# Side-chain replacements in a nanobody designed against a DUF1934 protein

The target was a DUF1934 domain-containing protein from Candidatus Faeciplasma.

Target sequence: MRDAIISIKSIQTSGEETDTTEIITEGQYVIVSFDGSLLIRYNETEATGYDGSTTTVNVIDGKWLKMIRTGSSEAELLVELDKKNYCHYNTPFGSLTMGVSAEKVEASYSDEGAHVLAEYIIDVNSLLVGKYSLKIDVRPV

Starting nanobody, numbered sequentially along the chain: QVQLQESGGGLVQAGGSLRLSCAASGSLINVVYEGWYRQAPGKQREFVAISRDEEKLYAGSVKGRFTISRDNAKNTVYLQMNSLEPEDTAVYYCNVEMLLQNYWGQGTQVTVSA

All structures, and the effects of every replacement, were inferred from computer predictions rather than measured.

## 1. S51→G

The predicted binding verdict on S51→G, in the binder's CDR2, was a change for the worse. Serine had only grazed the target's F93, yet with glycine the binder could not be placed reliably. So faint a contact hardly explained this, and serine may instead have supported the shape of CDR2.

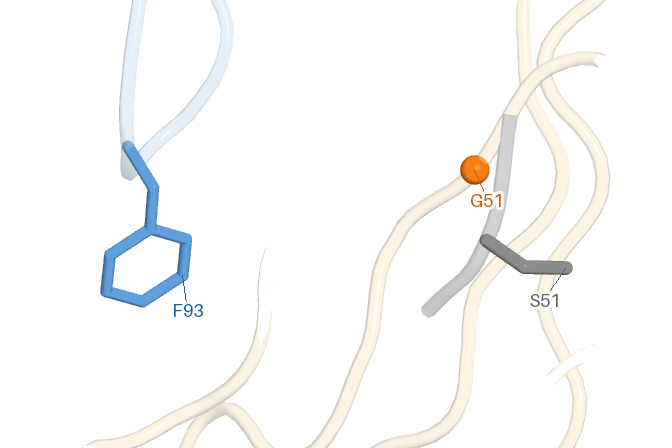
S51→G beside the target's F93, with the old side chain gray, the new one orange and target residues blue. Each close-up shows one of several predicted models, with close polar atoms joined by dashes; only those that persist from model to model count as bonds in the text.

## 2. I50→M + L100→P

Carrying I50→M + L100→P, the modelled complex appeared far less stable than the running best, still the starting design. In CDR2, I50 had rested against the target's loop residues P92 and F93, while L100 in CDR3 had met the target's Y132. The variant had no dependable pose. Methionine is more flexible than isoleucine, and proline restricts the backbone and lacks an amide hydrogen, so either could have been responsible.

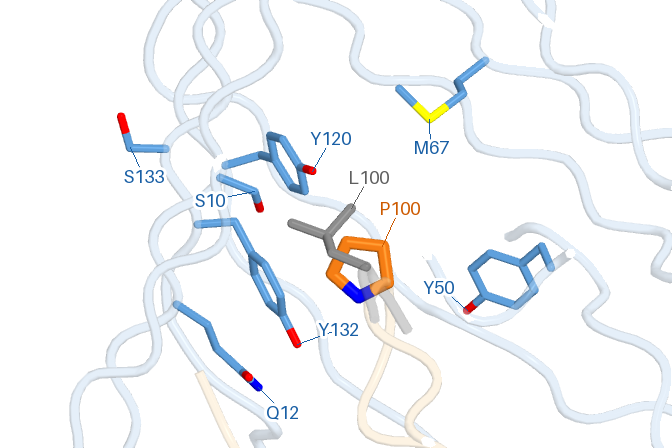
L100→P with target residues including Q12, Y50, M67 and Y132.

## 3. I29→N

Relative to the running best, I29→N in CDR1 seemed to disfavor predicted complex formation. Isoleucine had lain across the target's strand residues Q12 to S14 and E17 to D19, whereas asparagine only hydrogen-bonded to E17. The binder's N30 also switched its hydrogen bond from Q12 to S14, and the binder's M98 lost contact with Q12 and D19. Broad nonpolar packing apparently suited this surface better than a localized polar contact.

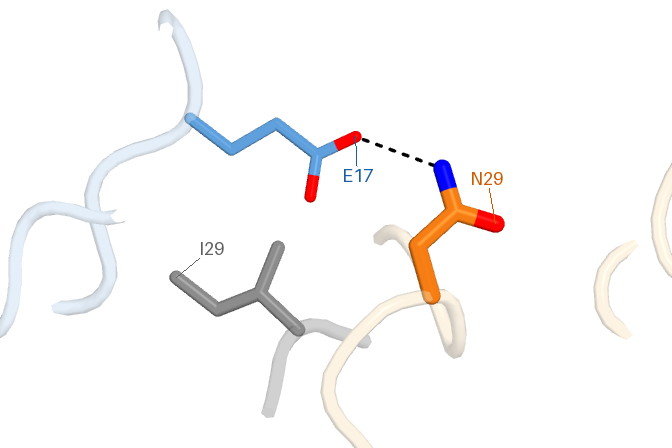
I29→N near the target's E17, with the old binder superimposed on the new pose.

## 4. Q101→V

With Q101→V in CDR3, binding was predicted to be compromised. Glutamine had leaned against the target's T21, and the valine variant could not be positioned with confidence. A branched side chain unable to form hydrogen bonds may have fitted these polar surroundings poorly.

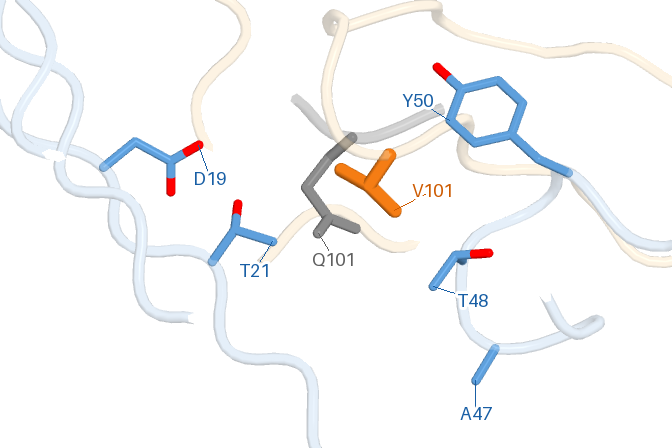
Q101→V among the target's D19, T21, T48 and Y50.

## 5. E97→R + Q101→N

For E97→R + Q101→N, both in CDR3, the computed binding verdict was about steady. Glutamate had hydrogen-bonded to the target's Y50 and Y89. Arginine kept the bond and packing with Y89 but lost Y50, while asparagine exchanged packing against the target's T21 for a hydrogen bond to Q12. Reversing the charge at 97 was therefore tolerated in this pairing, although the replacements could have offset each other. Neither was retained.

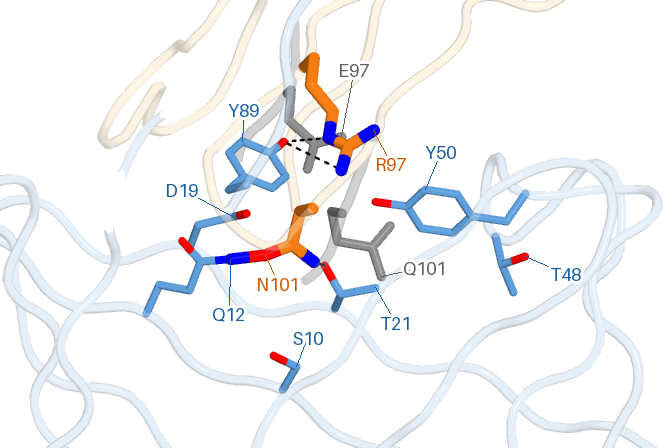
E97→R + Q101→N with target residues including Q12, T21, Y50 and Y89.

## 6. L57→V

With L57→V in CDR2, the predicted complex looked less stable than the running best. Leucine had touched both P92 and F93 of the target, but valine reached only F93. The shorter side chain probably covered too little of this loop.

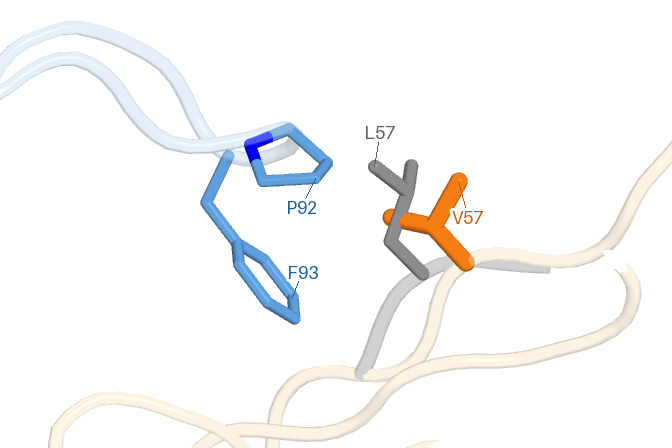
L57→V beside the target's P92 and F93.

## 7. E97→Q

Compared with the running best, E97→Q seemed to strongly disfavor complex formation in the prediction. Glutamate's carboxylate had engaged the target's Y50 and Y89, and the similarly sized amide left the pose uncertain. A carboxylate is the stronger acceptor for tyrosine hydroxyls, which may have mattered. Negative charge could not be the whole explanation, however, since arginine had been tolerated alongside Q101→N.

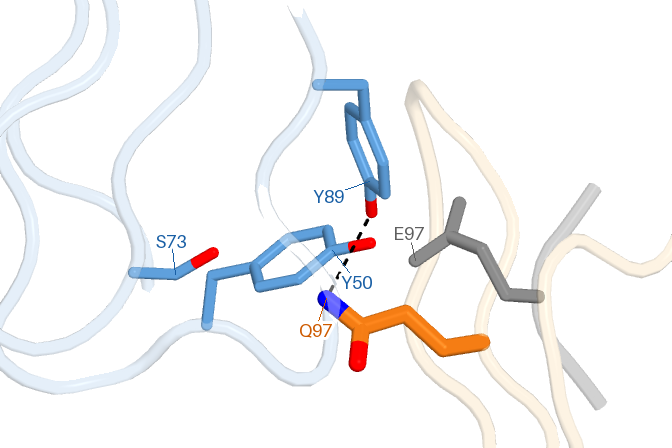
E97→Q near the target's Y50, S73 and Y89.

## 8. R52→L

Making R52→L in CDR2 was expected to compromise binding. Arginine had lain against the target's F93, whereas leucine met L96 instead. Farther away, the binder's N30 and N102 lost hydrogen bonds to the target's Q12 and G49, respectively. The new hydrophobic contact apparently did not make up for these losses.

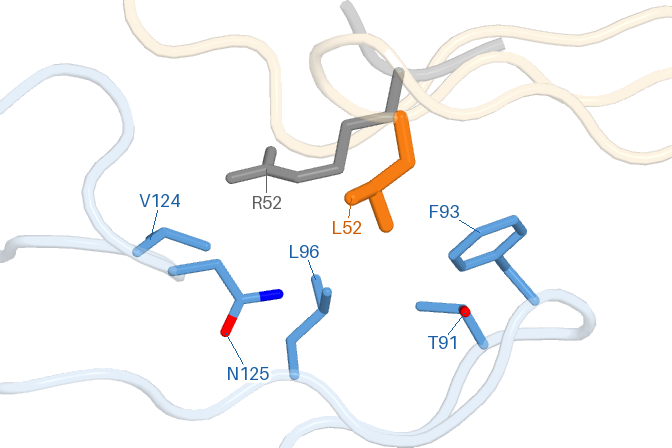
R52→L with target residues including F93, L96 and V124.

## 9. R52→N

The predicted binding verdict on R52→N was an improvement. Asparagine preserved the contact with the target's F93 using a smaller, uncharged side chain, which may have let the binder settle differently. The binder's V32 gained packing against the target's T91, and the backbone of its N102 bonded to Y50. Hydrogen bonds to the target's Q12, T48 and G49 were lost, so the contacts did not fully explain the gain. This variant became the running best.

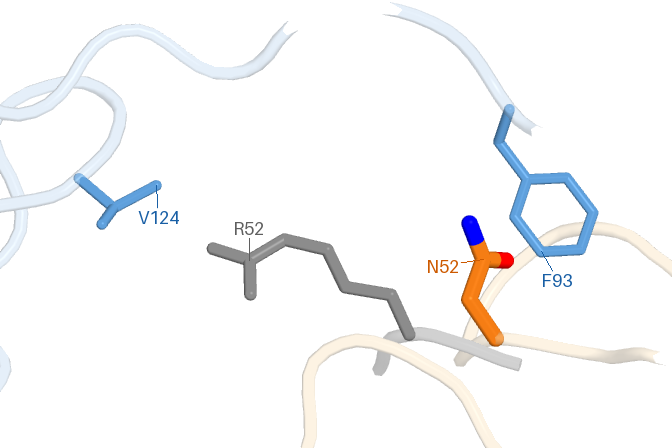
R52→N near the target's F93 and V124.

## 10. L57→K + E97→D

Carrying L57→K + E97→D, the modelled complex appeared more stable than the running best. Leucine at 57 had by now touched only the target's F93. Lysine kept that contact and added a hydrogen bond to the backbone of P92, as suits a long hydrocarbon stem with a donor at its tip. Aspartate preserved glutamate's bonds to the target's Y50 and Y89 at shorter reach.

Elsewhere, the binder's V2, N30 and M98 gained hydrogen bonds to the target's D19, V129 and Q12, respectively, while N102 lost its bond to Y50. Neither replacement could be credited alone, and both joined R52→N in the running best.

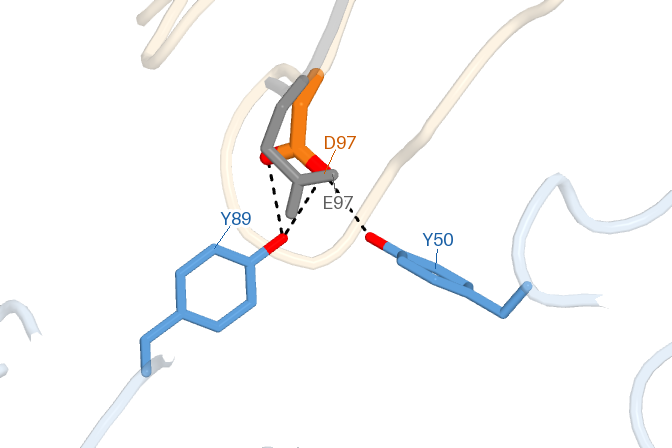
E97→D with the target's Y50 and Y89.

## 11. S51→D

Against the new running best, S51→D seemed to disfavor predicted complex formation. Like serine, aspartate only brushed the target's F93. However, the hydrogen bond from the binder's D97 to the target's Y50 disappeared, although the binder's N102 regained its own. As with glycine, the effect at position 51 was probably indirect.

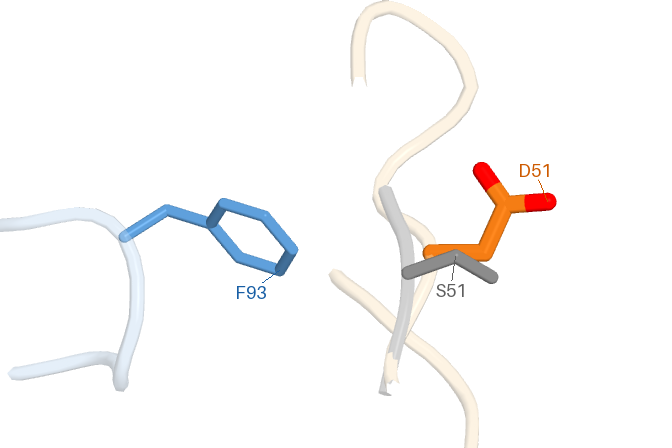
S51→D beside the target's F93.

## 12. I50→K + D97→L

With I50→K + D97→L, binding was predicted to be severely compromised. The pair put a charge where isoleucine had met the target's nonpolar P92 and F93, and removed the carboxylate bonded to its Y50 and Y89. No trustworthy pose emerged. Both were plausible chemical mismatches, but their contributions could not be separated.

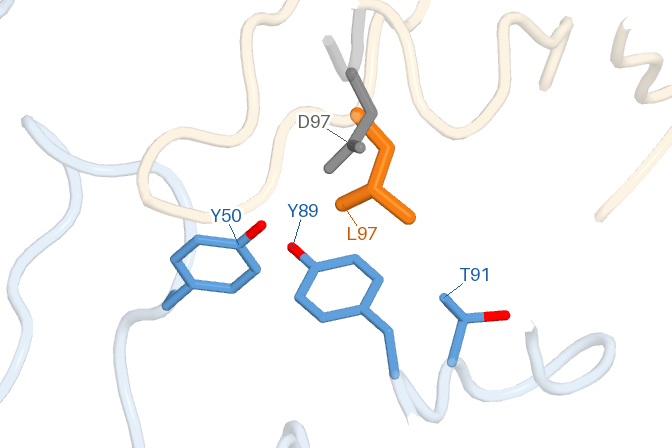
D97→L near the target's Y50, Y89 and T91.

## 13. I29→N + L100→S

The computed binding verdict on I29→N + L100→S was unfavorable. Asparagine made no lasting target contact where isoleucine had covered Q12 to S14 and E17. Serine kept position 100's backbone hydrogen bond to the target's Y89 but lost leucine's packing against that residue. Because I29→N had already fared worse alone, the cost of serine remained uncertain.

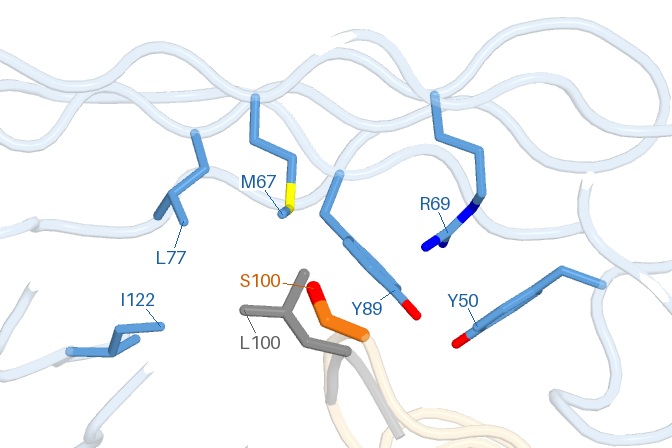
L100→S with target residues including M67, L77, Y89 and I122.

## 14. N52→K

With N52→K, the predicted complex appeared less stable than the running best. Both side chains touched the target's F93, so the contacts offered no explanation. Like the original arginine, lysine may have been too long or unfavorably charged for this site.

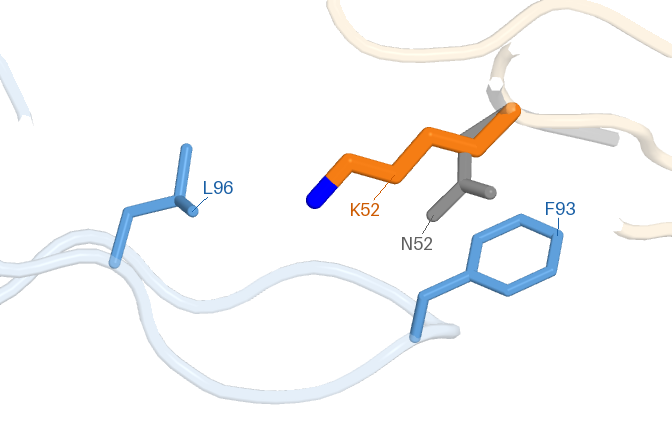
N52→K near the target's F93 and L96.

## 15. N52→Y

Relative to the running best, N52→Y seemed to disfavor complex formation in the model. Tyrosine met the target's L96 instead of F93, and the pose shifted. The binder's N30 left the backbone of the target's V129 for that of K131, while its V2 lost the bond to D19 and its V32 lost contact with L96. The bulky ring may have displaced the binder.

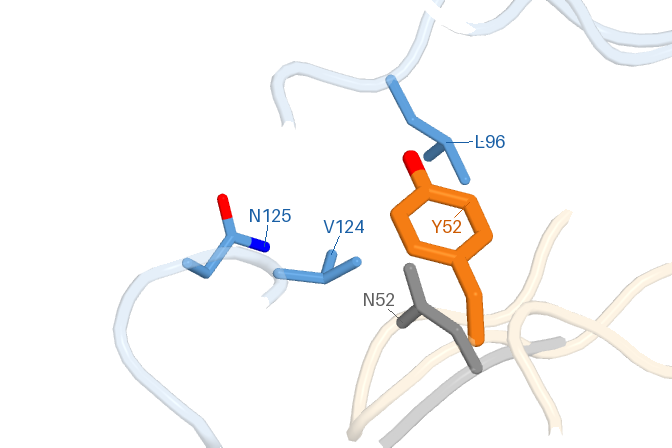
N52→Y near the target's L96, V124 and N125, with the old binder superimposed on the new pose.

## The final design and the target's preferences

The best design was variant 10, carrying R52→N + L57→K + E97→D. It was predicted to bind far better than the start, with moderate confidence in the modelled interface.

Final sequence: QVQLQESGGGLVQAGGSLRLSCAASGSLINVVYEGWYRQAPGKQREFVAISNDEEKKYAGSVKGRFTISRDNAKNTVYLQMNSLEPEDTAVYYCNVDMLLQNYWGQGTQVTVSA

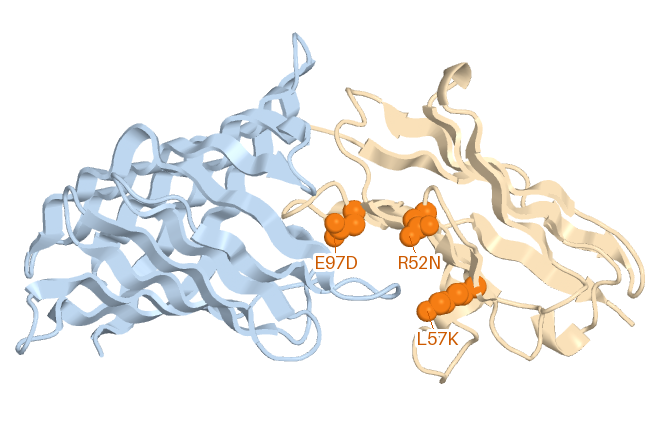
The final complex, with the target pale blue, the binder pale orange and side chains that differ from the start as orange spheres.

The predictions favored nonpolar packing by the binder's I29 across the target's strands near Q12 and E17. Against the target's P92–F93 loop, they favored a small neutral amide at binder position 52 and enough reach at 57, where lysine also bonded to the backbone. At binder position 97, the best designs offered a carboxylate to the target's Y50 and Y89, although arginine was tolerated in one pairing.

The predictions argued against asparagine at 29, glycine or aspartate in place of S51, long or bulky side chains at 52, valine at 57 or 101, and glutamine at 97. They also favored keeping the binder's I50 and L100, but more tentatively, since each was replaced only alongside another change.